The starting design is a 75-residue minibinder that lays one of its strands alongside a strand of its target, a probable molybdenum cofactor guanylyltransferase from Sphingobacterium. All structures and outcomes here are computed predictions, untested in the lab.

Target: MIVSNDNRLPPLNGLVLIGGRSLRMGSPKEKMRWHGKEQVYYLADMLGNYCDEVYISCRAEQLDEIAGDEDIAPAYAWLSDRYTDIGPMGGILTAFEFRPDRAWLVVACDLPLIDSEALAYLIQHRDPQRIATAFKNPQDSLPEPLFAIWESSSLPILQQMQAQHKLSPRRALIQHQALSIEAPHVNTLVNVNTPAEADSVKAMINNND

Starting binder: MIRTFLVTLTNPEGREVKFRMVTDPDDPLGIAQLTPEGMPPDGRPFIVFLPFPVVRARQREEDEDGFIFDLELID

Modelled complex:
Amino acid sequence: MIVSNDNRLPPLNGLVLIGGRSLRMGSPKEKMRWHGKEQVYYLADMLGNYCDEVYISCRAEQLDEIAGDEDIAPAYAWLSDRYTDIGPMGGILTAFEFRPDRAWLVVACDLPLIDSEALAYLIQHRDPQRIATAFKNPQDSLPEPLFAIWESSSLPILQQMQAQHKLSPRRALIQHQALSIEAPHVNTLVNVNTPAEADSVKAMINNND
Amino acid sequence: MIRTFLVTLTNPEGREVKFRMVTDPDDPLGIAQLTPEGMPPDGRPFIVFLPFPVVRARQREEDEDGFIFDLELID
Repeated sequence: MIVSNDNRLPPLNGLVLIGGRSLRMGSPKEKMRWHGKEQVYYLADMLGNYCDEVYISCRAEQLDEIAGDEDIAPAYAWLSDRYTDIGPMGGILTAFEFRPDRAWLVVACDLPLIDSEALAYLIQHRDPQRIATAFKNPQDSLPEPLFAIWESSSLPILQQMQAQHKLSPRRALIQHQALSIEAPHVNTLVNVNTPAEADSVKAMINNND
Repeated sequence: MIRTFLVTLTNPEGREVKFRMVTDPDDPLGIAQLTPEGMPPDGRPFIVFLPFPVVRARQREEDEDGFIFDLELID
């Protein structure tokens, strides 16, 4: 069976994690535009092609600013992070507390080479019997927690880690034997940090006819 | 039981935004859907976890970041 008709498998939601520095710094340059739109909205739109529901994780302090953007904010679903100062784990915990019966495909907005091929590949290799399915980052060979499918079984693990002040979702992937897979393209997880790197990324995108 | 409130959210700089809030006061997680006033009918609500219980028809709360929630039951 290619697609299960059985209610035993949790359906898949998407979660876009906004980096706190991207919104707080107030500079348009930190909201790099990929594929003709804001990276956050580009990722949310792309996840919408694969996931049942997609949420953009935001901080509570941003609700008034987001609500003031009457032209764009209504098109997207927003999920206010209930945790303070625990990094990306807060967004993941909040998503599971909102929908504990769903798996969550988590994507950080600072991974600009995420595309439909990578998402489809990750979903194709999803193993719901593991706590998560994640790409192995080619730069350090460690699993990437912020481009990964987190299964509902990970929730009690993450809750216990948070209670012990262990705030690294990557550590959860390693210690609890998440499925770690090779990305289909070596540049899939490249983090763009300089103008020269941004130009190289644009060249790769434009040459991919 | 699900209830509807008018909520005025005031940030630490004094800027106000008004929402229509739908929540179940008995929900132990305090999950609420906030819809800004003026949002189109097909607009998406914000999903928020209230940092306080909802126990009265009219209520004022301040969270740890200095945001003020003024709630008024309207159903």

On the binder's fourth strand, Ile47 forms backbone hydrogen bonds with target Trp78 and Ser80, while its neighbours Phe46 and Phe49 rest against target helices. Binder Asn11, Arg15 and Val17 gather around target Asp64, and the loop carrying binder Arg44 runs past target Pro74. Each variant makes substitutions in the template, meaning the best binder so far, and is compared with it.

Q: What does Arg15Glu/Leu29Ile do?

A: Computed binding stays about level, and the template is kept. Glu15 gives up the salt bridge to target Asp64, while loop residue 29 still only grazes target Arg82 and Glu97. The bridge seems dispensable, though a new contact between binder Phe46 and target Ala73 may compensate.

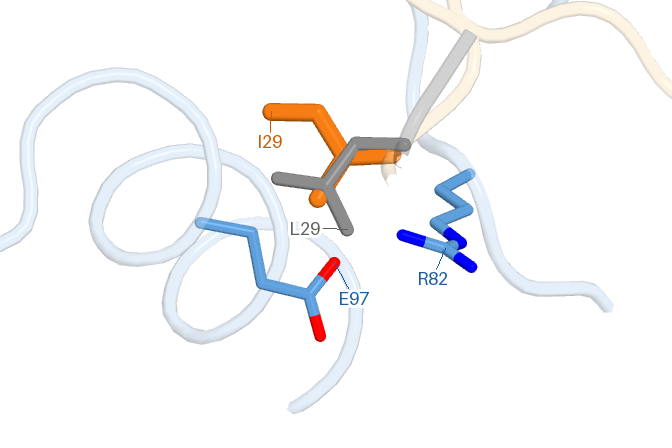
Leu29Ile, with the old side chain gray, the new one orange, and target Arg82 and Glu97 blue. The close-ups each come from a single predicted structure, whose polar contacts are dashed; a bond that most other predictions lack is treated as absent in the text.

Q: How does Phe46Gln/Ile47Trp fare?

A: It ranks far lower, with no reliable placement on the target. Phe46 had nestled among target Leu63, Ile66, Ala67 and Trp78, and Ile47 against target Leu79 and Phe98. Glutamine is probably too polar for the first patch, and tryptophan may be too bulky for the second.

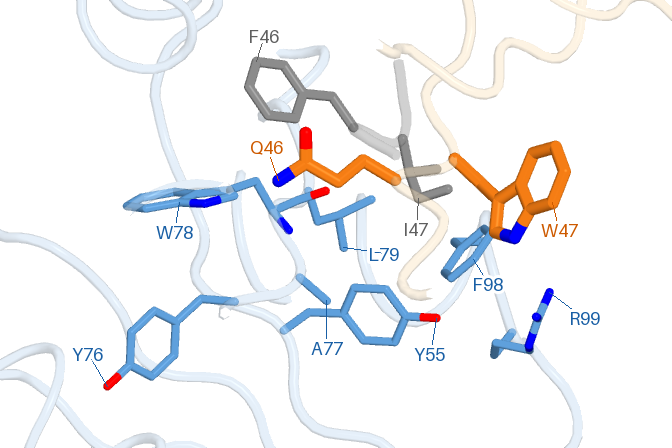
Phe46Gln/Ile47Trp overlaid on the template, near target Trp78, Leu79 and Phe98.

Q: What about Gly43Pro/Ile47Arg?

A: Computed binding goes down sharply, and the binder's position becomes uncertain. Arginine would bring a charge to Ile47's hydrophobic site. Gly43 only brushed target Pro74, but proline could restrict the shape of its loop.

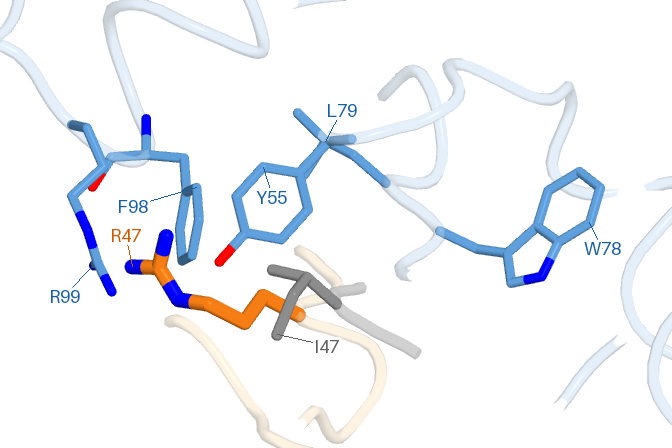
Ile47Arg overlaid on the template, near target Tyr55, Leu79 and Phe98.

Q: Where does Arg15His/Arg44Trp rank?

A: Far lower, without a dependable model of the complex. Arg44 had hydrogen-bonded to target Pro74, backbone to backbone, and lain against target Tyr76 and Ala77. Since losing Arg15's salt bridge was tolerated earlier, the rigid tryptophan is the likelier cause.

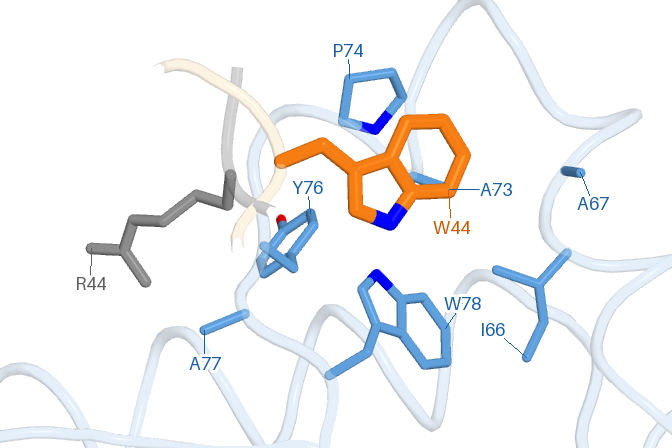
Arg44Trp beside target Pro74, Tyr76 and Ala77.

Q: What happens with Arg15Asn/Pro40Trp?

A: The pair is predicted to impair binding severely, and its contacts are unresolved. Besides removing the arginine at 15, it replaces a loop proline that leaned on target Pro74. That small, constrained ring may help shape the loop.

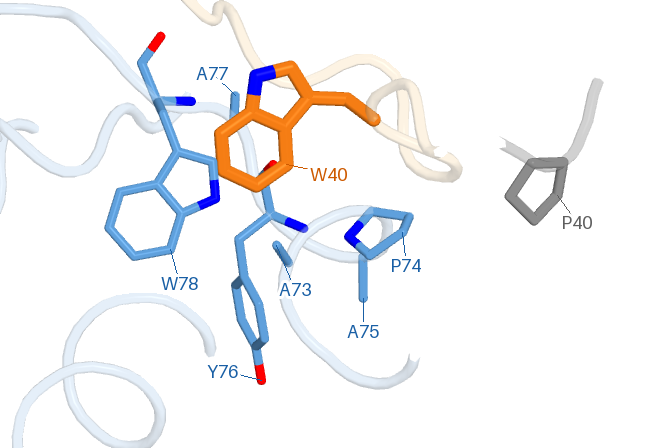
Pro40Trp overlaid on the template, near target Ala73, Pro74 and Ala75.

Q: And Arg44Met/Phe67Ile?

A: This variant ranks far worse and has no clear binding arrangement. Methionine keeps much of arginine's reach but lacks its charge, while isoleucine removes the sixth-strand ring that lay against target Glu61. Either loss could be responsible.

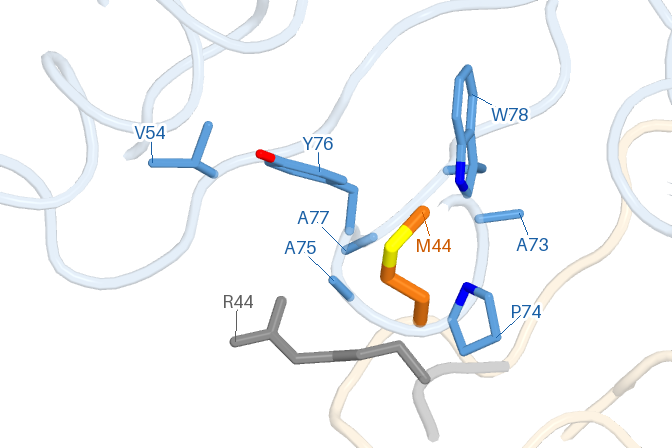
Arg44Met overlaid on the template, near target Pro74, Tyr76 and Ala77.

Q: How does Arg44Ala/Val48Arg compare?

A: Computed binding falls steeply, leaving no trustworthy contacts to inspect. Alanine is presumably too short to cover target Tyr76 and Ala77. On the pairing strand, a long, charged arginine replaces the compact valine that touched hydrophobic target Leu63.

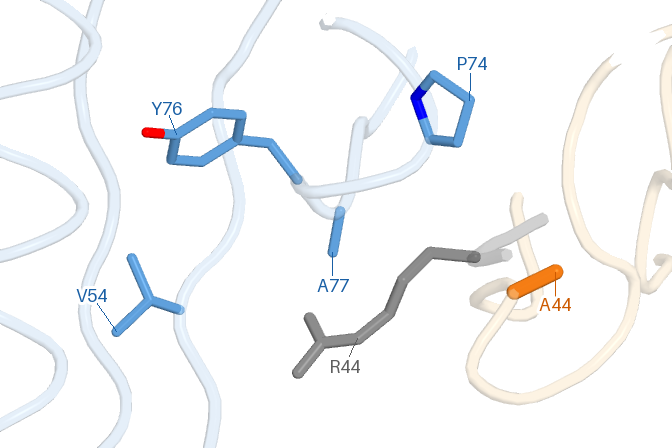
Arg44Ala overlaid on the template, near target Val54, Pro74, Tyr76 and Ala77.

Q: What comes of Val17Lys/Phe19Val?

A: It ranks lower, and its placement is unsure. On the binder's second strand, Val17 had met target Asp64 and Phe19 target Ala67. Lysine could in principle pair with the aspartate, but any such gain appears outweighed, perhaps by lost packing.

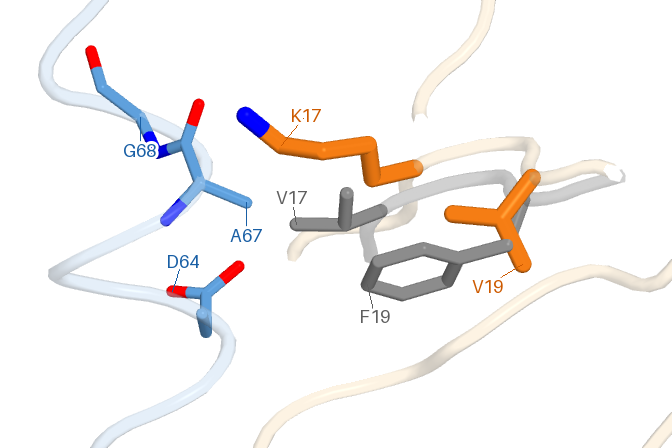
Val17Lys/Phe19Val beside target Asp64, Ala67 and Gly68.

Q: What is the effect of Arg15Thr/Phe49Asp?

A: Computed binding drops a long way, with no convincing complex. Phe49 had spanned target Arg82, Thr94, Glu97 and Phe98. Aspartate would surrender that broad contact and put a negative charge near the glutamate, which probably matters more than losing binder Arg15.

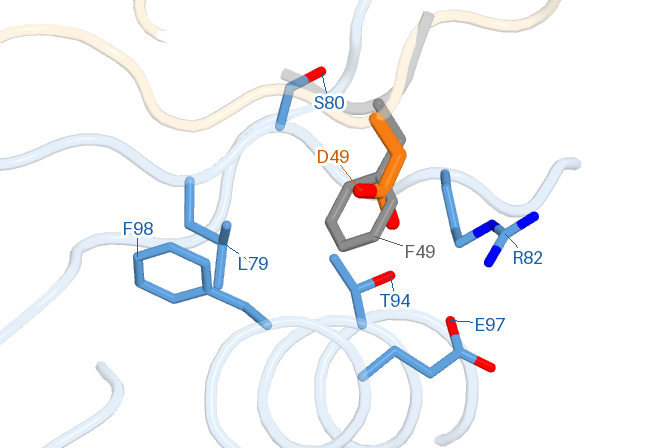
Phe49Asp overlaid on the template, near target Arg82, Thr94, Glu97 and Phe98.

Q: How about Pro40Val/Phe46Val?

A: The variant ranks worse, and its fit cannot be established. Valine is hydrophobic but likely too small to bridge the target's helix and Trp78 as Phe46 did. Replacing Pro40 may also loosen the loop beside target Pro74.

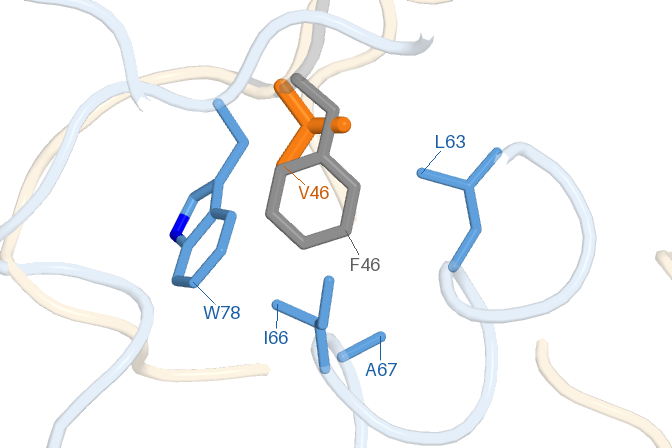
Phe46Val overlaid on the template, near target Leu63, Ile66, Ala67 and Trp78.

Q: Where does Arg15Asn/Ile47Trp land?

A: It ranks lower, again without a well-defined position. The partner for target Asp64 at position 15 is gone, but binder Phe46 is intact this time. That suggests tryptophan itself fits poorly against target Leu79 and Phe98.

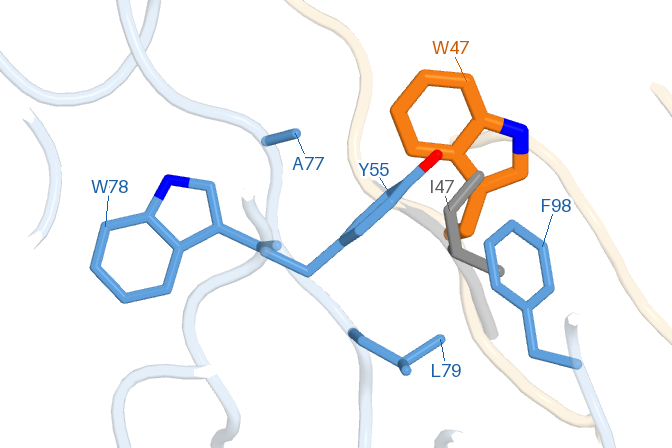
Ile47Trp beside target Tyr55, Leu79 and Phe98.

Q: What does Leu29Phe/Phe46Tyr change?

A: It is predicted to impair binding greatly, and the modelled interface is unreliable. Tyrosine adds only a hydroxyl, but burying one near target Ile66 and Trp78 could be costly. The larger ring at 29 might also crowd target Arg82 and Glu97.

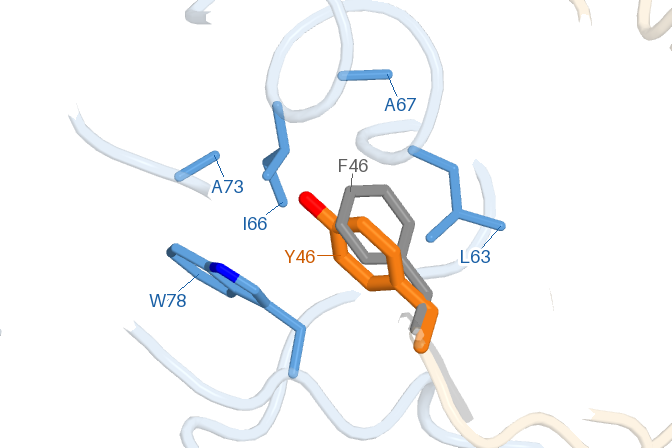
Phe46Tyr overlaid on the template, near target Leu63, Ile66 and Trp78.

Q: How does Asn11Ser/Arg44Ser do?

A: It ranks far worse, with its docking left in doubt. Both side chains shorten, so the first strand may lose its hydrogen bond to target Asp64, and the loop its packing against target Tyr76 and Ala77.

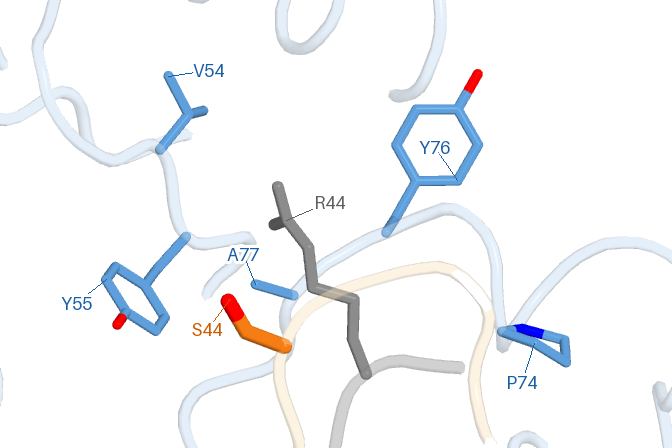
Arg44Ser overlaid on the template, near target Pro74, Tyr76 and Ala77.

Q: What about Asp65His/Phe69Trp?

A: Computed binding goes up sharply, and this variant becomes the template. Asp65 had held a negative charge near target Glu61, whereas histidine packs against that residue, presumably easing the repulsion. On the sixth strand, Phe69 had no consistent contact, but the larger tryptophan reaches target Leu63.

Elsewhere, binder Leu9 now meets the same leucine, binder Phe46 touches target Ala73, and binder Pro45 gains a backbone hydrogen bond with target Trp78. The substitutions arrive together, so neither can take the credit alone.

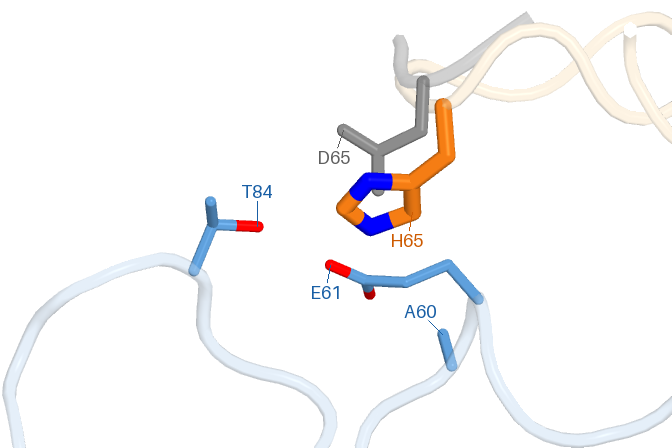
Asp65His beside target Ala60, Glu61 and Thr84.

Q: What happens with Met39Glu/Pro45His?

A: It ranks higher, and both substitutions join the template. Glu39 lets go of target Pro74. His45 keeps the backbone bond to target Trp78, adds one to target Tyr76 and rests on target Ala77. Unlike proline, histidine has a backbone NH to donate, which plausibly extends the strand pairing.

Binder Arg44 also leaves target Tyr76, settling against target Ala67 and hydrogen-bonding to the backbone there and at target Ile66. Binder Phe46 loses its contact with target Ala73.

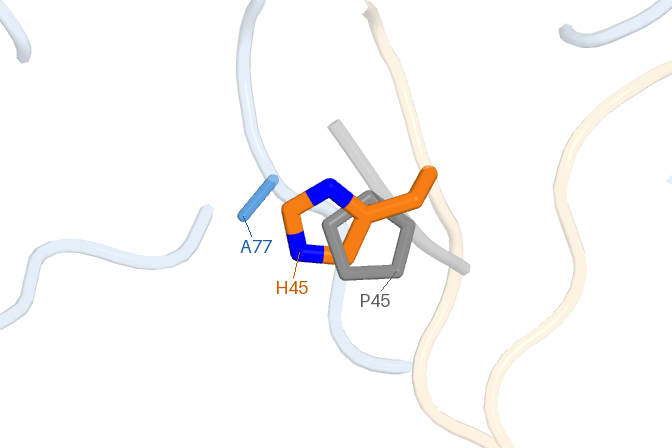
Pro45His beside target Ala77.

Q: How does Leu9Tyr/Pro36Tyr fare?

A: Far lower in rank, and with no credible placement, it leaves the template unchanged. Leu9, on the first strand, had fitted against target Leu63, while Pro36, on the third, only skimmed target Ala67. The tyrosines may crowd this helix or disturb the binder's own fold.

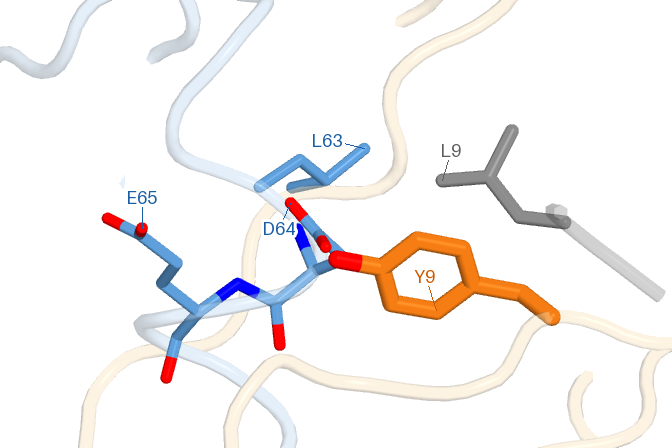
Leu9Tyr overlaid on the template, near target Leu63, Asp64 and Glu65.

Q: What does Arg44Ile/Ile47Leu do?

A: Computed binding goes down steeply, and the new contacts cannot be read. Isoleucine's side chain cannot reproduce Arg44's hydrogen bonds to the target backbone at Ile66, Ala67 and Asp69. Leucine branches differently from Ile47 and may be less suited to the strand, or to target Tyr55, Leu79 and Phe98.

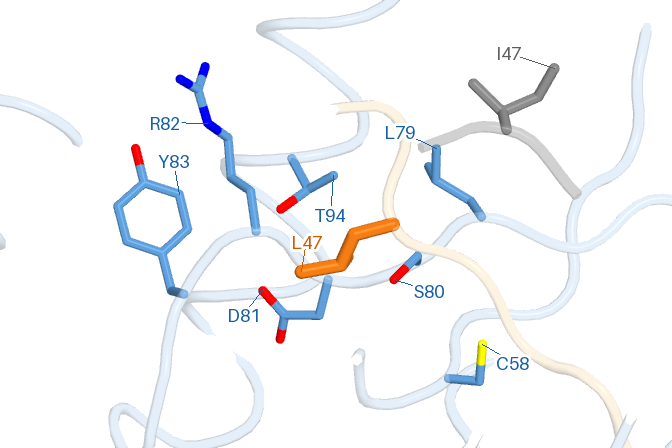
Ile47Leu overlaid on the template, near target Leu79, Ser80 and Arg82.

The best design overall carries Met39Glu/Pro45His/Asp65His/Phe69Trp. It ranks far better than the start, and its interface is predicted with confidence.

Final binder: MIRTFLVTLTNPEGREVKFRMVTDPDDPLGIAQLTPEGEPPDGRHFIVFLPFPVVRARQREEDEHGFIWDLELID

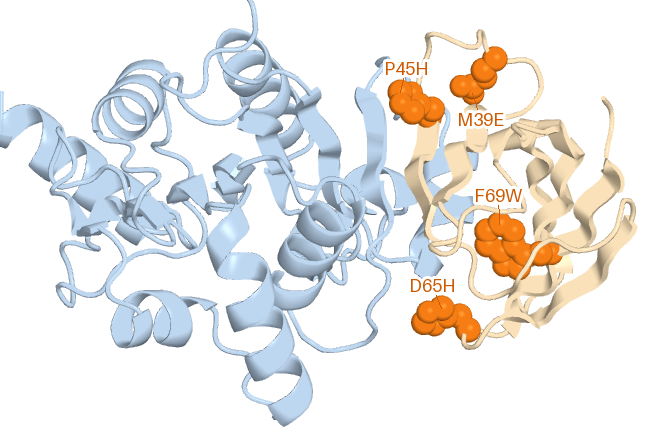
The final complex, with the target pale blue, the binder pale orange and the side chains that differ from the start as orange spheres.

For this target, the predictions favor a binder strand whose backbone pairs with target Tyr76, Trp78 and Ser80. That strand does best with a backbone NH at 45, phenylalanines at 46 and 49, isoleucine at 47 and a compact hydrophobic residue at 48.

Around it, they favor arginine at 44 to reach the end of the target's helix, leucine at 9 and tryptophan at 69 to cover target Leu63, and histidine at 65 with phenylalanine at 67 against target Glu61. Binder Asn11, Val17 and Phe19 line the same helix, while Arg15's salt bridge looks optional.

Because the substitutions come in pairs, each single-position preference is an inference. Still, the predictions argue against polar or charged side chains at binder positions 46 to 49, resizing the residues there, replacing binder Arg44, and placing a negative charge beside target Glu61.